Q: The target is a PRD domain protein from Anaerotruncus colihominis: MTTLDRVKNVEEKMELTPELSASVEKHVPALLEDLEREGVAFDENSGIGFISHAINLVKRLESGEKVNDLGEDVLSQLEKDALNASRKVLEPIEKAYGITLDHSELALVTIHVQAAMMKMKKA

The starting binder is a nanobody, numbered sequentially along its chain: QVQLQESGGGLVQAGGSLTLSCAVSGLTDSLNAMGWFRQAPGKEREFVAAIILIIDKTYYTDSVKGRFTISRDNAKNTVFLQMNSLKPEDTAVYYCAALRWGGGFNIFDEKEYDYWGQGTQVTVSS

A model of the two together, with the target as the first chain:
């Protein structure tokens, strides 16, 4: 199953316009592939969770909506390797939209990445 | 599938304390966050407290900061809401809610939570 196929499977459970689906399919498979290059693998369930989150991130970037503020201190509670991987893989989408994601968006991505990394260690 | 069951509600005088418990069963490894919400008569359901399970980071609505504490046991099967210095304004049905990995992740938004308990009544008399 390709990375794009995984993204499409999650899209089928969501109500996306054709325009949003195109943006999602441009950005979200790339995020997964970049994370894999950083050594971060998602299992089936955690992958669904991350892809769902990433689709919603693209939706927010398209609409201008923001997540609620988690506080800047949340970043200090995250593992540095997870945070570094997240910053790196988010750069292309930040560049594409001409923005820098705030600490809350970065933290939410990082929480998913950190959880995946922890599951890999427990295997 | 996750099931949530609240307990610990009741009648208490202003200034008193209650501890709410939320028993969590089923596929609990699928959960990312737990929250408490409340609904007073004639009002919308509102966020009270949440905990992000992987990092134990807690969040509270302003009106309960310093008085309420969300916590969980080491087995991760029970989430608690310790309510101190209770006020009549805290009177509400309190709901436990769980957010799984497959959903969105706005812990303050009730629409993001996948699983809900039936609620437990807390009544604070003046």
């Amino acid at each position: 199953m390709t990375t794009l196929d995984r993204v499409k499977n999650v899209e089928e459970k969501m109500e996306l316009t054709p325009e949003l689906s195109a943006s999602v399919e441009k950005h979200v498979p790339a995020l997964l592939e970049d994370l894999e290059r950083e050594g971060v693998a998602f299992d089936e369930n955690s992958g669904i969770g991350f892809i769902s989150h990433a689709i919603n991130l693209v939706k927010r970037l398209e609409s201008g909506e923001k997540v609620n503020d988690l506080g800047e201190d949340v970043l200090s509670q995250l593992e540095k390797d997870a945070l570094n991987a997240s910053r790196k893989v988010l750069e292309p989408i930040e560049k594409a939209y001409g923005i820098t994601l705030d600490h809350s968006e970065l933290a939410l991505v990082t929480i998913h990445v950190q959880a995946a990394m922890m599951k890999m260690k427990k295997a | 599938q996750v099931q949530l069951q609240e307990s610990g509600g009741g009648l208490v005088q202003a200034g008193g304390s209650l501890t709410l418990s939320c028993a969590v069963s089923g596929l609990t490894d699928s959960l990312n966050a737990m929250g408490w919400f409340r609904q007073a008569p004639g009002k919308e359901r509102e966020f009270v407290a949440a905990i992000i399970l992987i990092i134990d980071k807690t969040y509270y609505t302003d009106s309960v900061k310093g008085r309420f504490t969300i916590s969980r046991d080491n087995a991760k099967n029970t989430v608690f809401l310790q309510m101190n210095s209770l006020k009549p304004e805290d009177t509400a049905v309190y709901y436990c809610a769980a957010l799984r990995w497959g959903g969105g992740f706005n812990i303050f938004d009730e629409k993001e939570y996948d699983y809900w308990g039936q609620g437990t009544q807390v009544t604070v008399s003046s």

Where do they meet?

A: The site spans the target's helical residues around Ser52, Asp73 to Gln77 and Leu108 to Met118, plus a loop from Val67 to Leu70. The binder approaches mainly with CDR2 and CDR3. Every structure and effect described here comes from computer prediction, not measurement. Each candidate is compared with the template, the best design so far.

Q: The first candidate has I54S and F108S. In the binder, CDR2's Ile54 rests against target Gln114, Ala115 and Met118, and CDR3's Phe108 against target Asn68. What happens?

A: The predicted loss is large, and no reliable pose emerges. Serine probably cannot replace the lost nonpolar surface at one or both positions.

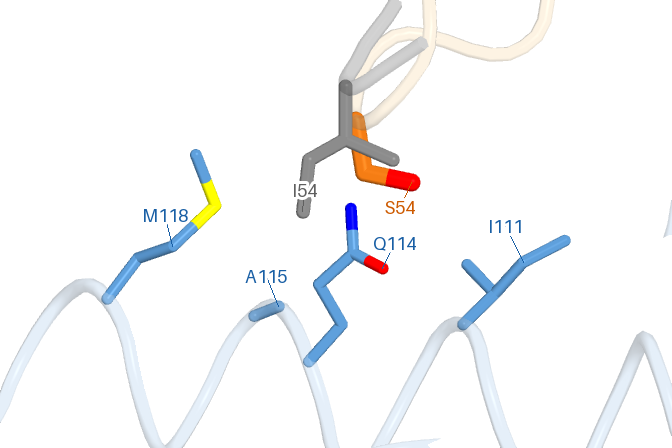
I54S beside target Ile111, Gln114, Ala115 and Met118, with the old side chain gray, the new one orange and the target's residues blue. Each close-up shows one of several predicted models, with close polar atoms joined by dashes; some don't hold up in repeat predictions, and the text doesn't count them.

Q: What about I54M and F108V at the same positions?

A: They are predicted to impair binding, and the pose is again uncertain. Both remain hydrophobic, so shape may matter too.

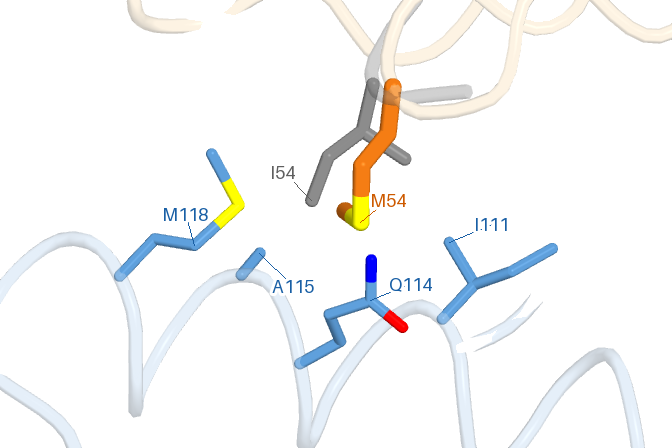
I54M beside target Ile111, Gln114, Ala115 and Met118.

Q: In CDR3, Gly103 grazes target Gly49, and Ile107 has no steady partner. How do G103S and I107W fare?

A: Predicted binding is essentially unchanged, so the template stays. Ser103 brushes target His53 and Trp107 lies against target Leu70, without evident net benefit.

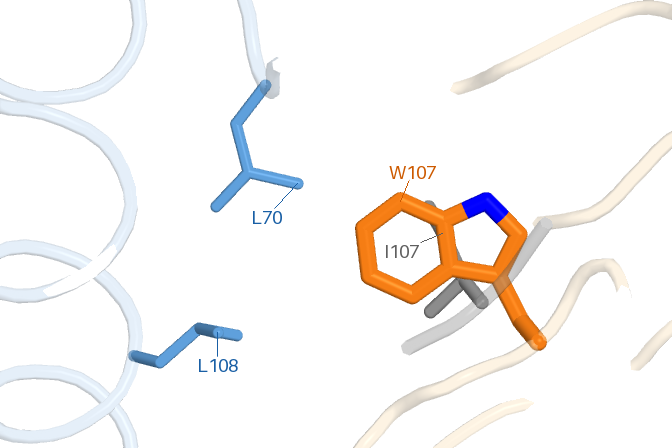
I107W near target Leu70 and Leu108.

Q: In CDR2, Ile52 contacts target Ile111, and Lys57 forms a salt bridge with target Asp73. What do I52W and K57Q do?

A: They are computed to be very unfavorable, leaving no dependable pose. Tryptophan may crowd the interface, and neutral glutamine cannot form the salt bridge.

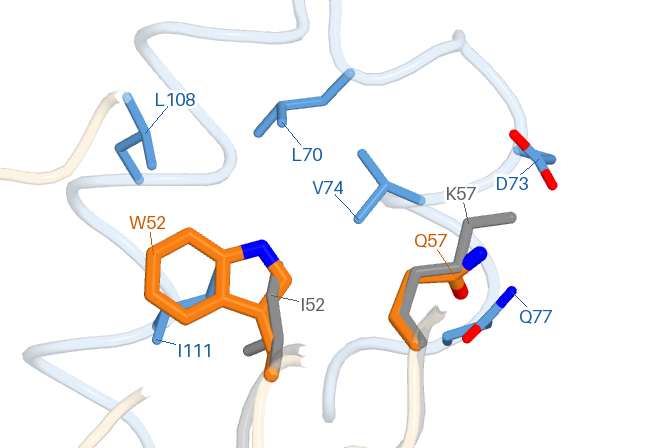
K57Q and I52W, overlaid on the earlier design's pose, near target Leu70, Asp73 and Ile111.

Q: And Y59I with F105R? CDR2's Tyr59 lies against target Leu70 and hydrogen-bonds to its backbone, while CDR3's Phe105 meets target Leu108.

A: This candidate is predicted to bind far worse, with its placement unresolved. Isoleucine lacks the hydroxyl, and arginine brings charge to a nonpolar contact; either could be responsible.

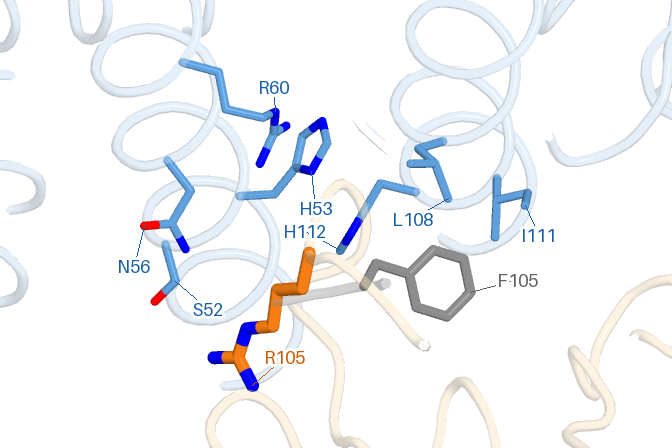
F105R near target His53, Arg60 and Leu108.

Q: K57N changes the lysine paired with target Asp73, and G102Y a CDR3 glycine whose backbone hydrogen-bonds to target Ser52. The result?

A: A predicted loss, without a trustworthy pose. The positive charge is gone again, and tyrosine may not fit where glycine approaches the helix.

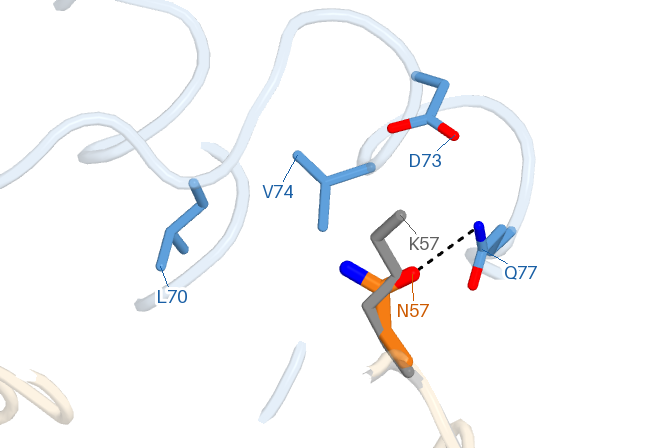
K57N near target Leu70, Asp73, Val74 and Gln77.

Q: CDR1's Thr28 makes no lasting contact, and CDR3's Asn106 only skims target Asn68. What comes of T28I and N106D?

A: They are predicted to improve binding, and this becomes the template. Asp106 sits against Asn68 and hydrogen-bonds to it, while binder Lys57 gains contact with target Gln77. Ile28 still has no steady partner, so the carboxylate, a good hydrogen-bond acceptor, is the likelier cause, though it is not tested alone.

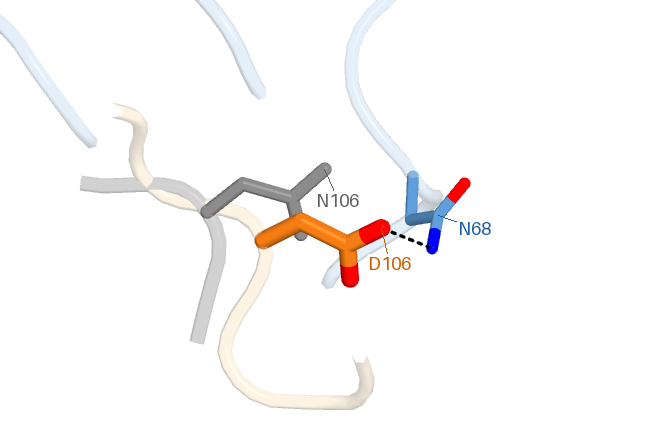
N106D beside target Asn68.

Q: Next come N32L and F105I. In this template, CDR1's Asn32 just reaches target Ile111, and Phe105 only grazes target Leu108.

A: The predicted gain is large, and both carry forward. Ile105 nestles against target His53, Val67 and Leu108, suggesting that a branched aliphatic chain fits this patch better than a flat ring. Leu32 merely brushes target His112, so contacts say little about its share.

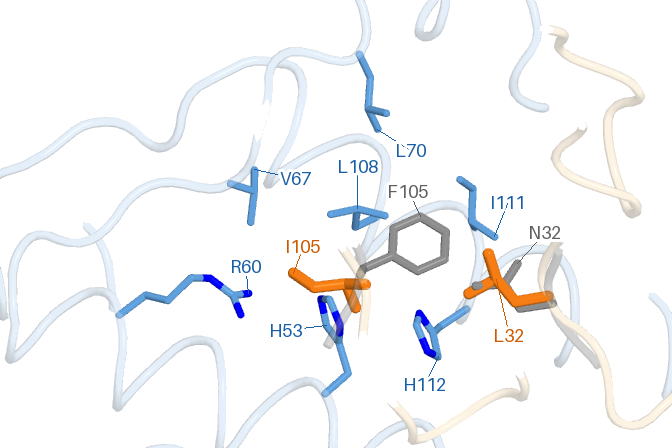
F105I and N32L near target His53, Val67, Leu108, Ile111 and His112.

Q: What if I105V shortens that isoleucine, and F108H replaces the ring resting on target Asn68?

A: The pair is computed to be unfavorable. Val105 keeps target Val67 and Leu108 but loses His53, and His108 only skims Asn68 and Asp69. Thinner packing probably outweighs a regained hydrogen bond from binder Gly102 to target Ser52.

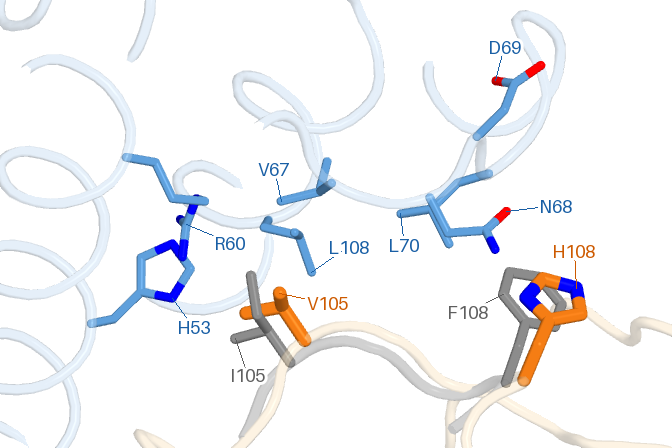
I105V and F108H near target His53, Val67, Asn68, Asp69 and Leu108.

Q: Within CDR1, Leu32 lightly touches target His112 and Met34 has no steady target contact. How about L32N and M34V?

A: The predicted loss is large. Asn32 grazes target Ile111 and Val34 gains no partner, so the contacts don't explain it. A change in the loop's own packing is possible.

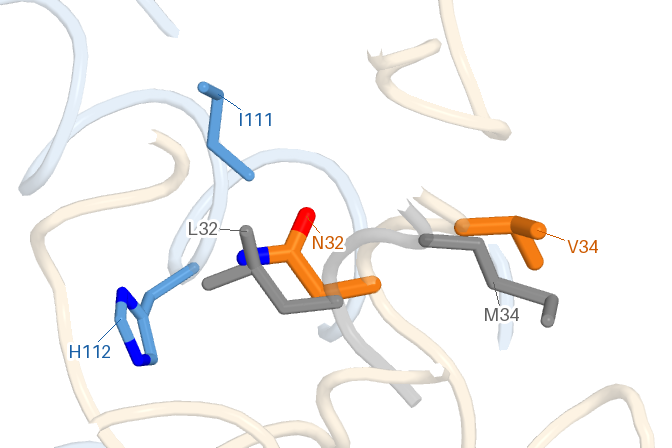
L32N and M34V, with target Ile111 and His112.

Q: L32V alters the same leucine, and Y59V the tyrosine bonded to target Leu70. What follows?

A: They are predicted to impair binding severely. Val32 scarcely reaches target Ile111, and Val59 scarcely reaches Leu70, whose backbone now bonds to binder Lys57. Binder Ile105 and Asp106 lose packing on target Val67 and Asn68, respectively. Tyrosine's ring and hydroxyl may help hold that loop in position.

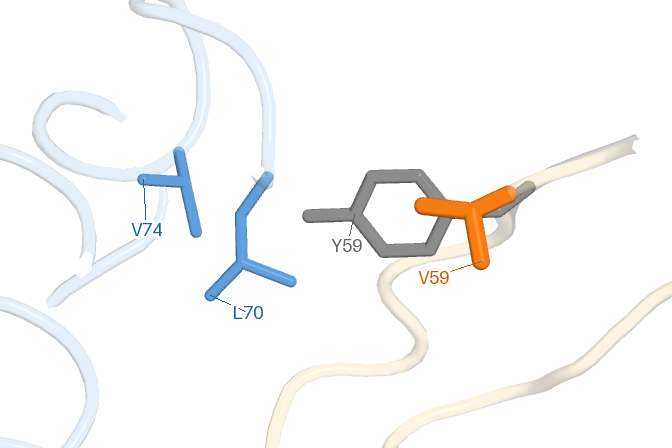
Y59V near target Leu70 and Val74.

Q: Consider I54K and I105Y, replacing the isoleucines on the target's Ala115 and Val67 patches.

A: This candidate is predicted to bind much worse. Tyr105 keeps its neighbors and adds a hydrogen bond to target His53, but Lys54 leaves Gln114, Ala115 and Met118 for Ile111. Binder Ile55 loses target Leu78, and binder Trp101 loses Ala115. The charge may be dislodging CDR2, though tyrosine's bulk could contribute.

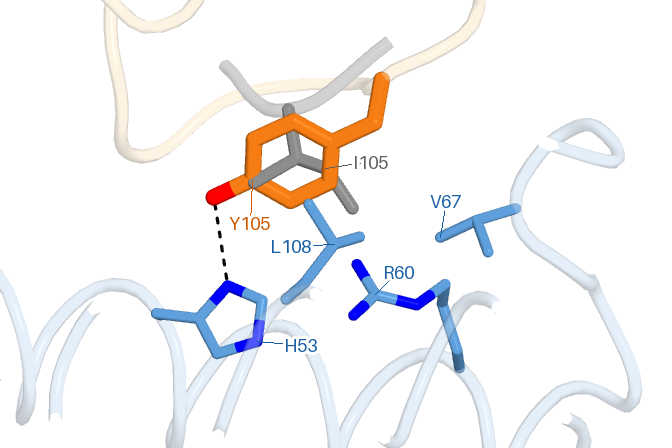
I105Y among target His53, Arg60, Val67 and Leu108.

Q: Leu32 still brushes target His112, and Ile107 now rests on target Leu70. What do L32M and I107L bring?

A: A predicted gain, making this the template. Met32 settles against target Ile111, while Leu107 keeps Leu70. Methionine's longer, flexible chain plausibly reaches a surface that leucine misses.

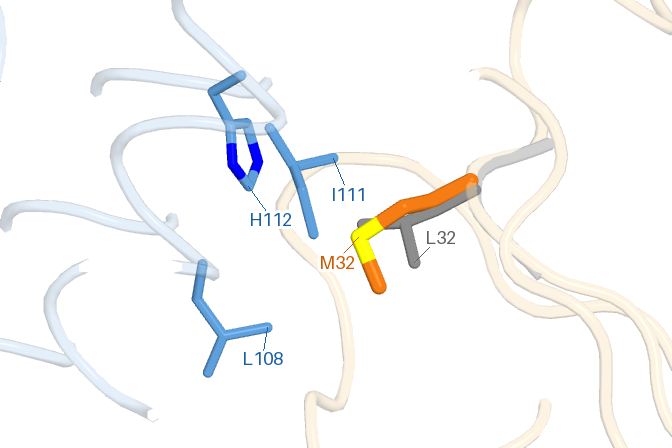
L32M near target Leu108, Ile111 and His112.

Q: CDR2's Ile55 contacts target Gln77 and Leu78, with a backbone hydrogen bond to Gln77, and Asp106 bonds to target Asn68. What about I55T and D106Y?

A: They are computed to be strongly unfavorable. Thr55 keeps both neighbors without the backbone bond. Tyr106 still touches Asn68 but bonds to target Glu65 instead. Losing either original hydrogen bond could account for it.

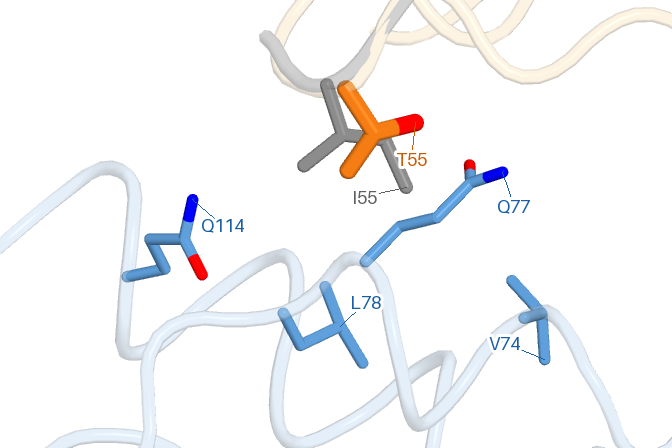
I55T near target Val74, Gln77, Leu78 and Gln114.

Q: And M32N with A33S? Met32 lies on target Ile111, and its CDR1 neighbor Ala33 has no steady contact.

A: The candidate is predicted to bind worse. Asn32 only grazes Ile111 and Ser33 finds no partner. Binder Ile54 picks up target Met118, but Ile105 loses a contact with target Arg60. A short polar chain seems poorly suited to covering Ile111.

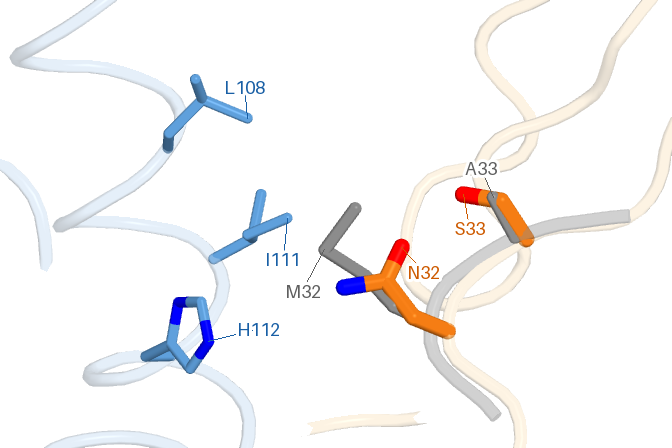
M32N and A33S, with target Leu108, Ile111 and His112.

Q: Ile54 currently touches target Ile111, Gln114 and Ala115, and Asp106 holds target Asn68. How do I54L and D106E compare?

A: Predicted binding stays about level, and neither is adopted. Leu54 adds target Met118, while Glu106 reaches Val67 and bonds to both the side chain and backbone of Asn68. Binder Met32 loses Ile111 and Ile105 loses Arg60, perhaps cancelling those additions.

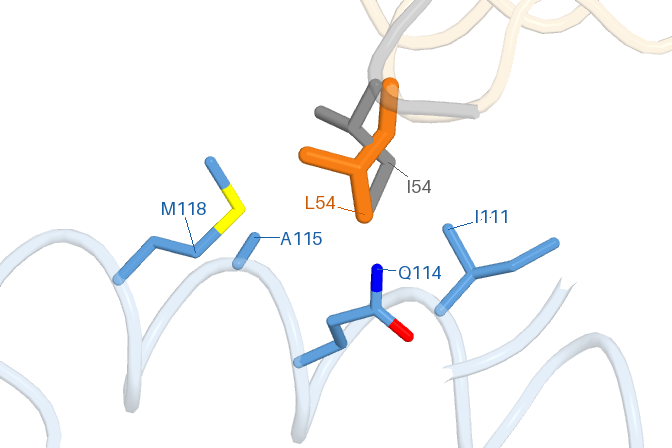
I54L beside target Ile111, Gln114, Ala115 and Met118.

Q: Which design is best overall?

A: The one carrying T28I, N32M, F105I, N106D and I107L, predicted to bind far better than the start, with a confidently modelled interface: QVQLQESGGGLVQAGGSLTLSCAVSGLIDSLMAMGWFRQAPGKEREFVAAIILIIDKTYYTDSVKGRFTISRDNAKNTVFLQMNSLKPEDTAVYYCAALRWGGGIDLFDEKEYDYWGQGTQVTVSS

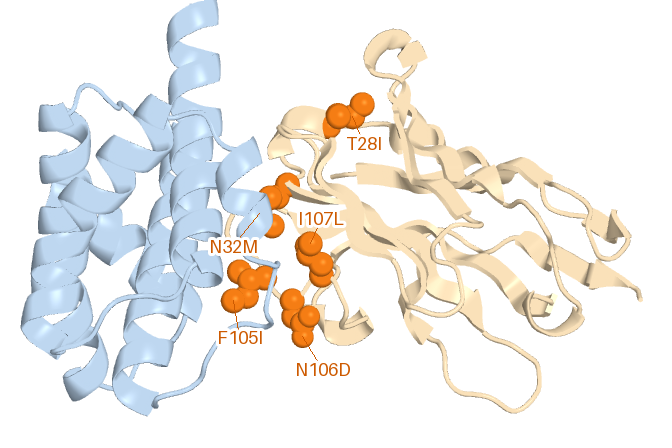
The final complex, with the target pale blue, the binder pale orange and side chains that differ from the start as orange spheres.

Q: What does this target want from a binder?

A: The predictions favor nonpolar cover for the target's Ile111 to Ala115 surface, supplied by binder Met32, Ile52, Trp101 and isoleucine or leucine at 54. They also favor binder Ile105 against target Val67 and Leu108, and Ile55 against Leu78.

Around the target's loop, they favor binder Tyr59 and Leu107 on Leu70, with Phe108 and an acidic residue at 106 on Asn68. Binder Lys57 supplies the positive charge for target Asp73, and Gly102 lets the backbone approach Ser52.

They argue against polar or charged replacements at binder positions 32, 54, 55 and 105, extra bulk at 52 or 102, and losing Lys57, Tyr59 or Phe108. Because the mutations come in pairs, each single-position preference remains an inference.